The target is a Lysobacter protein containing a lysozyme inhibitor LprI-like N-terminal domain, and the sequence here may be just one domain of it. The site is mostly helical, mixing acidic and basic side chains with a few nonpolar patches. All structures and binding effects below are computed predictions, not measurements.

Target sequence: MTRPSYDHCLEQTEGVTPAIQECVDTEYEYQDKRLNDAYKALLTKLPQERHDGLREQQRAWIKKRDADCDTGPEPGQGQTLEANACLVDMTAARAGELEAMLAGA

Starting nanobody, numbered sequentially like the target: QVQLVESGGGLVQPGGRLRLSCAASGFTFSISTLQWYRQSPGTERELVAAIYSSSGLTDYGDSVKGRFTISRDNAKTTVYLEMNSLKPEDTATYYCSAYYRATEYWGRGTQVTVSS

Folding the sequences together gives this model.
């Protein structure tokens, strides 16, 4: 789940593309760190025999995220911005999934 | 502006070792996927190794697994490729790439030649 501060940032942009991009960048940095921290903690808590399975799941997820958010060739400015927001949303959702797994471990 | 500058290529004998470096600037390095690709004349560019930002996870091409290691130093904004047990078929131009904000960026490449 993305932060309320992300929504507030977007509302203040009034549709100005460079301002929107800053909101997206800030939120992506947060969500990427959140995901990476959850993944590392999960590896620490899970028994060794579960590690290869988790690594493969994460590789598959990364490939799916990047494919789902792909702009295709020669994207316009709006398409690139939508792709960046897609990366934020998918990364936030996955971070929540890994955190839920960590809490249940 | 994004810049990726490879170094460490050269001539080495079969069975030898090399370490490639890629100095990066102009983007948020810590959240980017960093990759090494290679290309020989007359072939398509192929993935050698990737190191993913979201998990710190790595991935390797089948032909280099167990011989090559990718690593990153976020404080120095540098990605490395440690190449061991080099074979003549590893001869290629090696390219550093970064995936950042749904866009892929490329360095100019560094030549690795493994001669018998």
């Amino acid at each position: 789940m993305t932060r309320p501060s992300y929504d507030h940032c977007l509302e203040q942009t009034e549709g100005v593309t460079p301002a929107i991009q800053e909101c997206v960048d800030t939120e992506y940095e947060y969500q990427d760190k959140r995901l990476n921290d959850a993944y590392k903690a999960l590896l620490t808590k899970l028994p060794q025999e579960r590690h290869d399975g988790l690594r493969e799941q994460q590789r598959a997820w990364i490939k799916k995220r990047d494919a789902d958010c792909d702009t295709g060739p020669e994207p316009g400015q709006g398409q690139t911005l939508e792709a960046n927001a897609c990366l934020v949303d998918m990364t936030a959702a996955r971070a929540g999934e890994l955190e839920a797994m960590l809490a249940g471990a | 502006q994004v810049q990726l500058v490879e170094s460490g290529g050269g001539l080495v004998q079969p069975g030898g070792r090399l370490r490639l470096s890629c100095a990066a600037s102009g983007f948020t390095f810590s959240i980017s996927t960093l990759q090494w690709y290679r290309q020989s004349p007359g072939t398509e560019r192929e993935l050698v190794a990737a190191i993913y930002s979201s998990s710190g996870l790595t991935d390797y091409g089948d032909s280099v697994k167990g011989r090559f290691t990718i690593s990153r130093d976020n404080a120095k904004t540098t990605v490395y490729l440690e190449m061991n047990s080099l074979k003549p078929e590893d001869t290629a131009t090696y390219y550093c790439s970064a995936y950042y904000r749904a866009t892929e960026y490329w360095g100019r490449g560094t030549q690795v030649t493994v001669s018998s």

At the start, CDR1 residue I31 rests against target Y28, E29 and D32. In CDR2, S53 hydrogen-bonds to target D32, and L57 lies along target R55, Q58 and R59. In CDR3, Y99 contacts target D66 and R101 forms a salt bridge with target D25. Each variant mutates the current lead, initially this nanobody.

S54G/G56A/A102L is predicted to outperform the starting design. Binder A102 only grazes the target, whereas leucine reaches target D66, C69 and L87, and the new A56 methyl meets target Y39 and K40. The backbone hydrogen bond at binder position 54 moves from target N36 to K40, and binder S53 picks up N36. Added nonpolar burial may outweigh the lost contacts of binder S55 with target Y39 and binder D59 with target K63. This becomes the current lead.

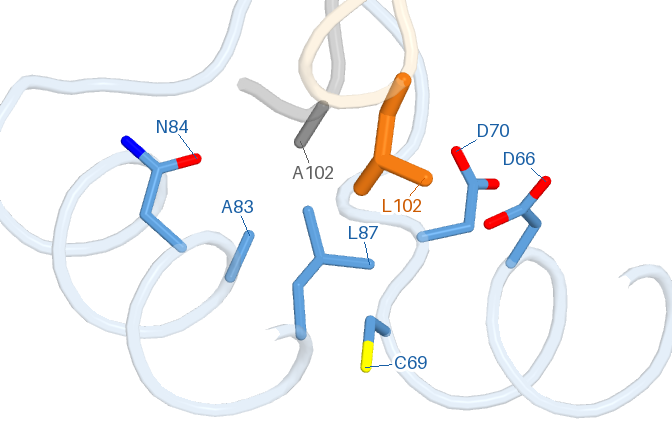
A102L beside target D66, C69 and L87, with the old side chain gray, the new one orange and target residues blue. Dashes in these pictures mark polar contacts in a single prediction; the discussion ignores those that don't recur across predictions.

I31V/Y52F/Y100A appears to impair predicted binding severely. No reliable pose emerges. The mutations shorten binder I31 against target Y28, remove a hydroxyl from the ring on target I62 and delete a ring near target D25, but their effects cannot be separated.

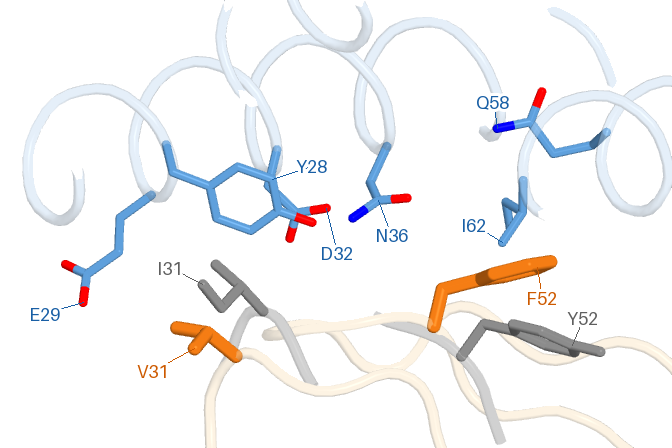
I31V and Y52F with target Y28, E29, D32 and I62.

With S30N/Y52F/Y99L in place, the nanobody is expected to bind much worse. Binder F52 still meets target I62, but N30 loses serine's hydrogen bond to target E29, and L99 lets go of target D66. Neighbouring CDR1 contacts also disappear, suggesting a looser hold at two loops.

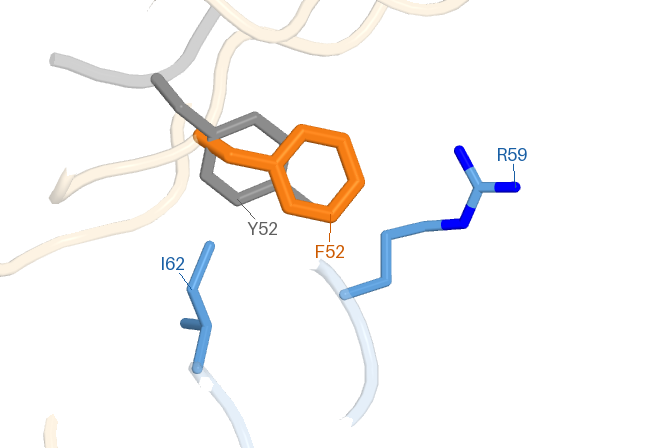
Y52F beside target R59 and I62.

S53G/G54D/Y99L has far lower predicted affinity than the current lead. Without its hydroxyl, binder position 53 loses its hydrogen bonds to target D32 and N36. The binder's D54 backbone bonds to target D32 instead of K40, possibly bringing like charges too close, while L99 only brushes target D66.

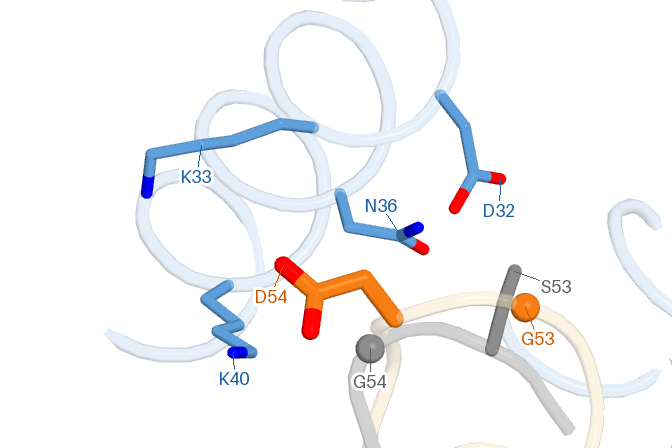
S53G and G54D with target D32, N36 and K40.

With L57D/Y99K/Y100H, the modelled binder engages the target far less well than the current lead. Its placement is uncertain. Aspartate might seem a good partner for target R55 and R59, but it removes the leucine surface that lay against them, which may matter more than charge.

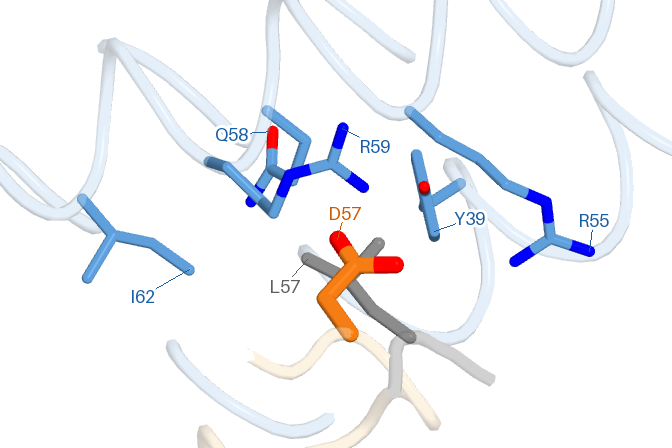
L57D among target R55, Q58 and R59.

G54S/D59Y/Y99S is predicted to underperform the current lead badly, and yields no dependable pose. Tyrosine cannot keep binder D59's salt bridge to target R59, and serine offers target D66 much less surface than binder Y99 does. Either could contribute.

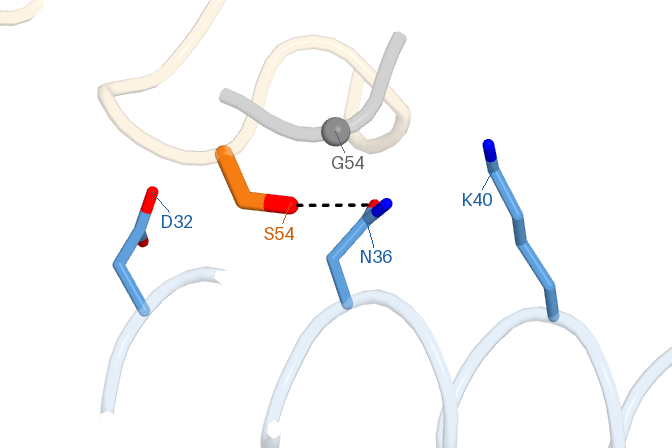
G54S near target D32, N36 and K40.

S30G/D59G/Y99N appears to weaken modelled binding sharply. The new contacts are unknown, but the glycines remove side chains that hydrogen-bond to target E29 and pair with target R59, and may also make their loops floppier.

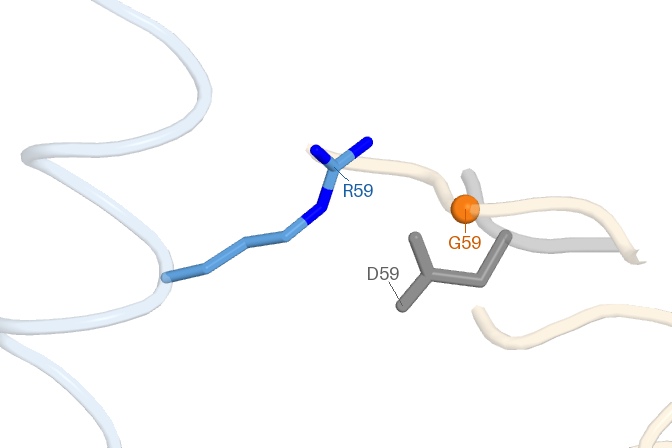
D59G opposite target R59.

Carrying A56R/Y99F/Y100Q, the nanobody is expected to bind far worse. It cannot be placed with confidence. Binder A56 sits against target Y39 and K40, where a long, positive arginine could be both crowded and repelled.

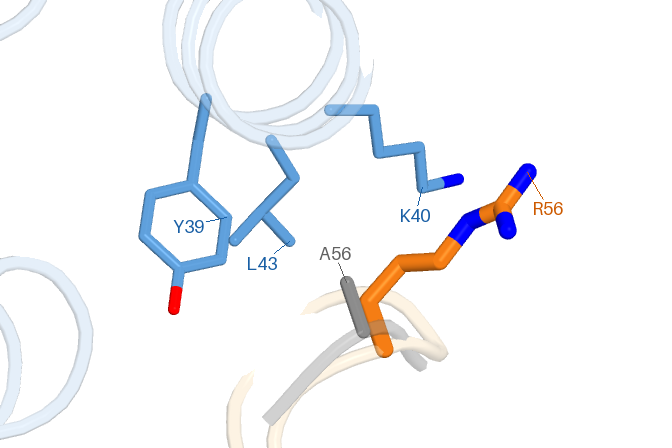
A56R laid onto the current lead's pose, with target Y39, K40 and L43.

For I31H/S53N/L57Q, computed affinity is much lower, and the pose is unresolved. Aliphatic side chains resting on target Y28 and on the R55 to R59 stretch become polar, while asparagine may be too long to copy serine's bonds to target D32 and N36.

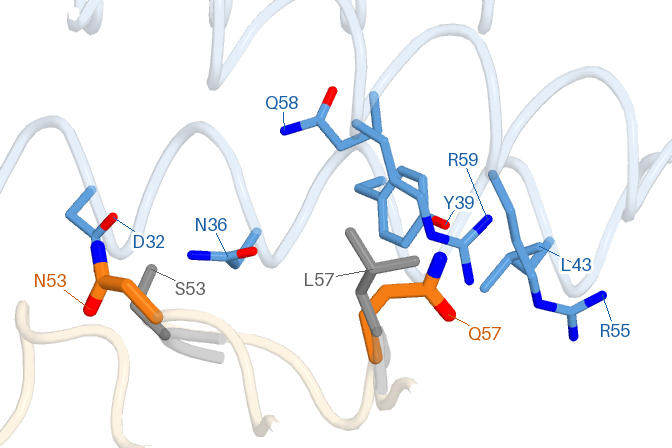
L57Q and S53N laid onto the current lead's pose, with target D32, N36, R55 and R59.

With S30R/A56G/L57F, predicted engagement of the target is far poorer. Binder R30 gains a salt bridge to target E29, and F57 spreads onto target Y39 and I62. However, G56 gives up alanine's packing, binder S53 loses target N36 and binder I31 loses target D32. Attractive local gains seem to come at the expense of the surrounding fit.

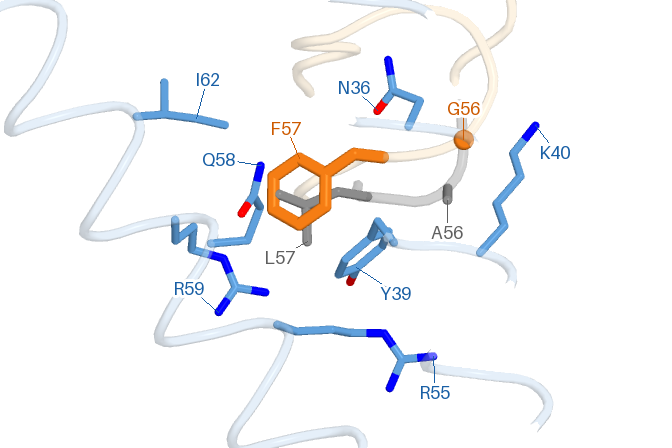
L57F and A56G with target Y39, K40, R55 and I62.

L57A/D59I/R101T falls far behind the current lead in predicted binding. There is no trustworthy pose, but the variant removes the binder's charged partners for target R59 and D25 and trims the leucine along target Q58, all plausibly costly.

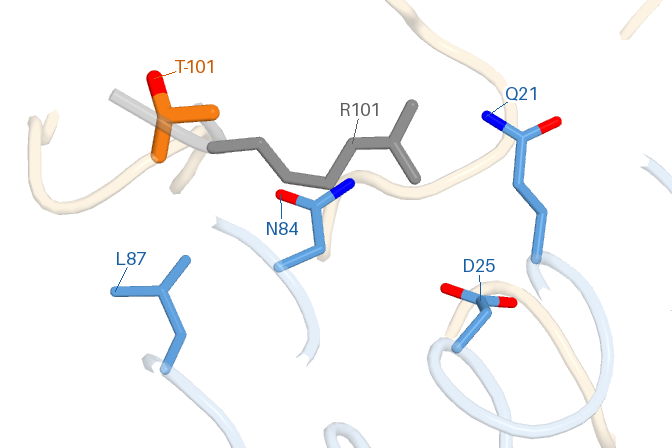
R101T near target Q21, D25, N84 and L87.

I31T/L34M/T58I appears to improve predicted binding. Binder T31 keeps the contacts with target Y28, E29 and D32, M34 has no lasting contact, and I58 only skims target R59, where T58 made a backbone hydrogen bond. The contacts don't explain the gain, though a smaller residue at position 31 may fit more easily. All three mutations carry forward.

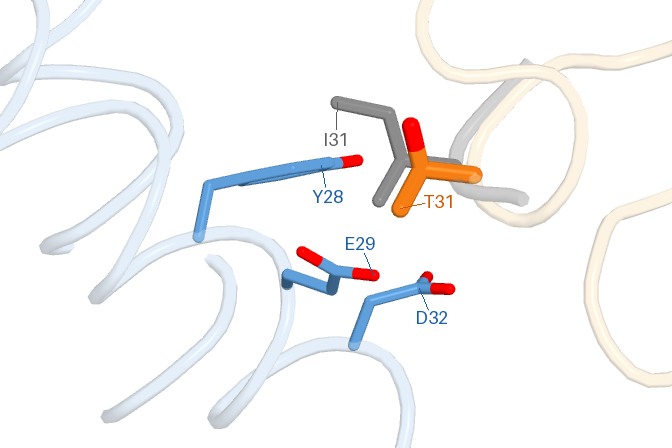
I31T against target Y28, E29 and D32.

With T31V/S55G/Y99K in place, the nanobody is expected to bind better. Binder K99 turns tyrosine's contact with target D66 into a salt bridge, a natural match for a carboxylate. V31 keeps threonine's partners, and binder position 55 stays off the target. The charge pair is a likely contributor, though it isn't isolated. This becomes the current lead. V31 and K99 each appeared in a losing variant earlier, so the accompanying mutations evidently matter.

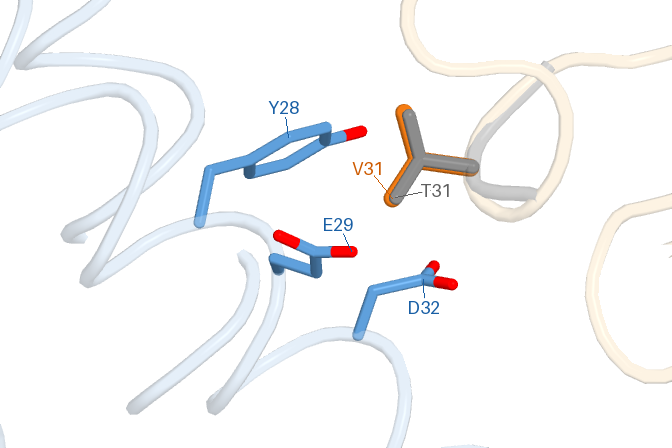
T31V against target Y28, E29 and D32.

D59Q/Y100F/L102M has much lower computed affinity than this lead, with no settled pose. Glutamine removes the charge facing target R59, and flexible methionine may fill the patch at target C69 and L87 less neatly than leucine.

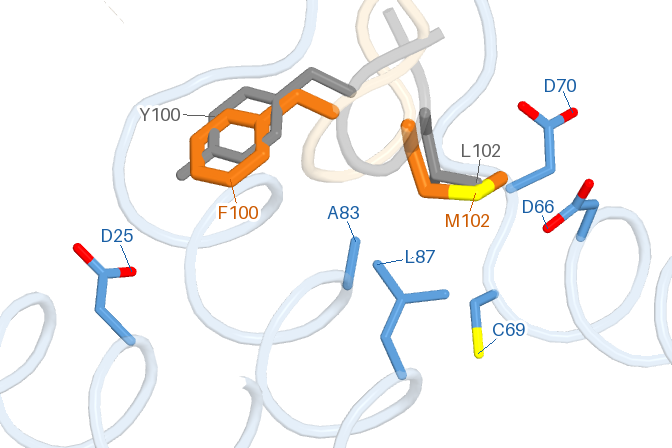
L102M and Y100F with target D25, D66, C69 and L87.

With V31I/G54S/I58T, the target is predicted to be held far less well. These returns to starting residues keep their main contacts, and binder S54 even adds one with target N36, although binder R101 leaves target N84. The contacts alone don't account for so large a drop.

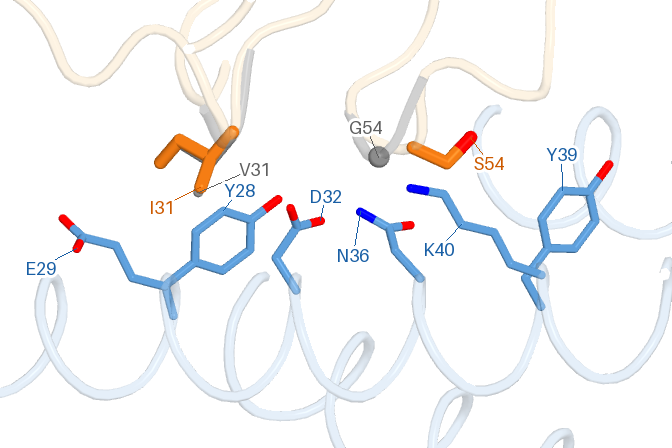
V31I and G54S with target Y28, D32, N36 and K40.

S53P/I58R/Y100K is computed to underperform the current lead by a wide margin. Proline keeps a backbone bond to target N36 but has no hydroxyl for D32. Binder R58 loses the backbone bond to target R59, and K100 finds no stable partner. The pose shifts, taking binder V31 from target E29 and D32 toward R65 and L87, which suggests CDR2 helps set the orientation.

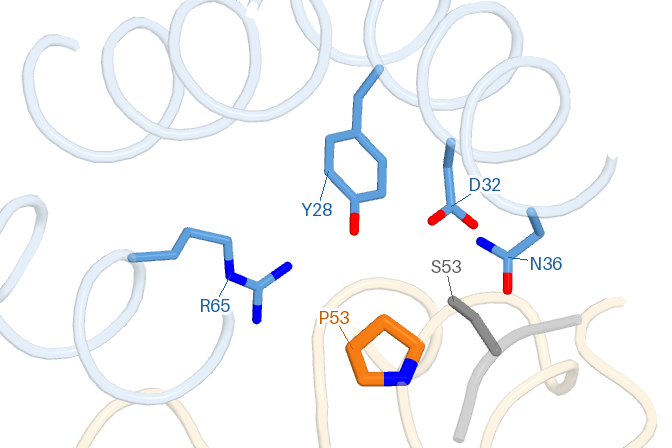
S53P with target Y28, D32, N36 and R65.

S30H/L57Q/L102F appears to impair modelled binding greatly. Binder H30 hydrogen-bonds to target E29, Q57 bonds to target Y39 and the R55 backbone, and F102 extends to target D70 and A83. Yet binder positions 57 and 58 lose their hold on target R59, and R101 leaves target N84. The new polar bonds may not repay the cost of shedding water.

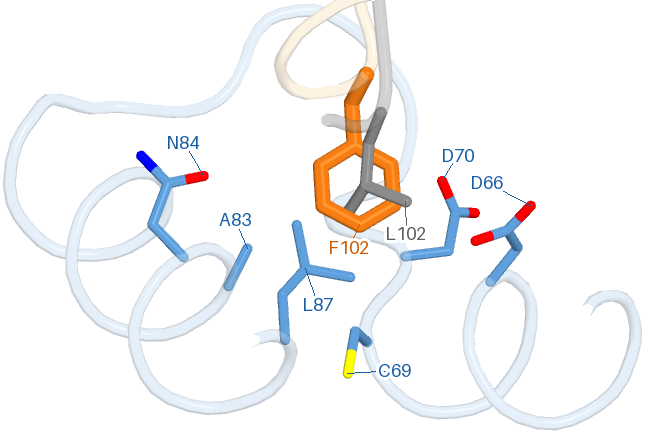
L102F among target D66, C69, D70, A83 and L87.

Given A56T/D59S/L102Y, the nanobody is expected to bind much more weakly. Its position is unclear, but the salt bridge to target R59 is no longer possible, and larger side chains at binder positions 56 and 102 could crowd the patches at target Y39 and L87.

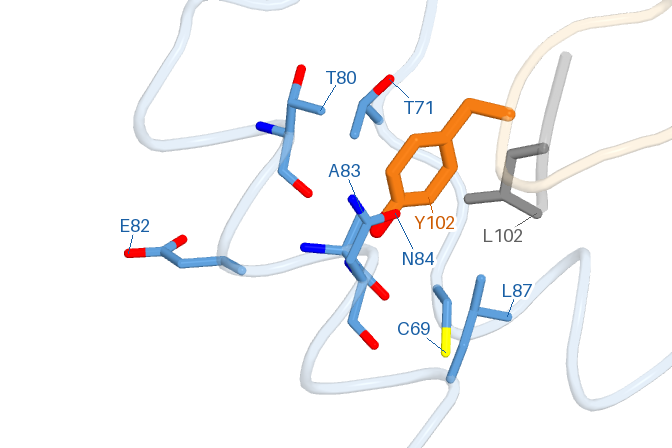
L102Y laid onto the current lead's pose, with target C69, A83 and L87.

S53N/L57Q/L102Y has far lower predicted affinity, again without a credible pose. Both contact leucines give way to more polar residues, and the serine serving target D32 and N36 is replaced, so packing and hydrogen bonding probably suffer together.

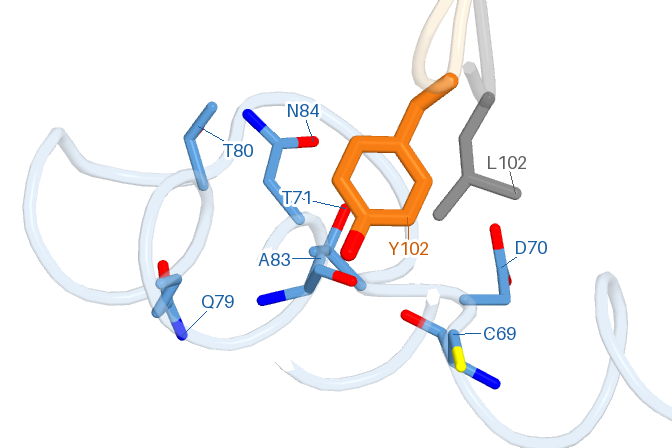
L102Y laid onto the current lead's pose, with target C69, D70, A83 and N84.

The best design overall combines I31V/L34M/S54G/S55G/G56A/T58I/Y99K/A102L. It has a confidently modelled interface and is predicted to bind far better than the start.

Final sequence: QVQLVESGGGLVQPGGRLRLSCAASGFTFSVSTMQWYRQSPGTERELVAAIYSGGALIDYGDSVKGRFTISRDNAKTTVYLEMNSLKPEDTATYYCSAKYRLTEYWGRGTQVTVSS

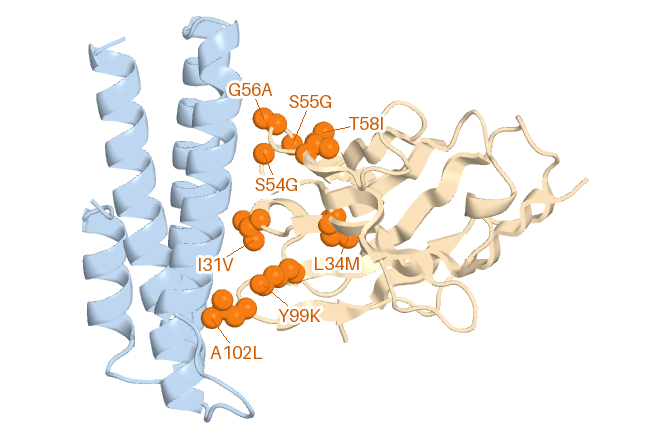
The final complex, with the target pale blue, the binder pale orange and side chains that differ from the start as orange spheres.

For this target, the predictions favor compact side chains supported by matched charges. Binder D59, K99 and R101 pair with target R59, D66 and D25, respectively. Binder V31 rests on target Y28, Y52 on target I62, L57 along target R55, Q58 and R59, and L102 on target C69 and L87. The CDR2 turn does best with small residues: S53 bonding to target D32 and N36, G54 offering its backbone to target K40, and A56 against target Y39.

The predictions argue against removing binder D59's charge, replacing S53, enlarging G54 or A56, or swapping L57 or L102 for polar or aromatic residues. These preferences come from grouped mutations, so each is an inference. Be wary, too, of a substitution that adds contacts while pulling its neighbours off theirs.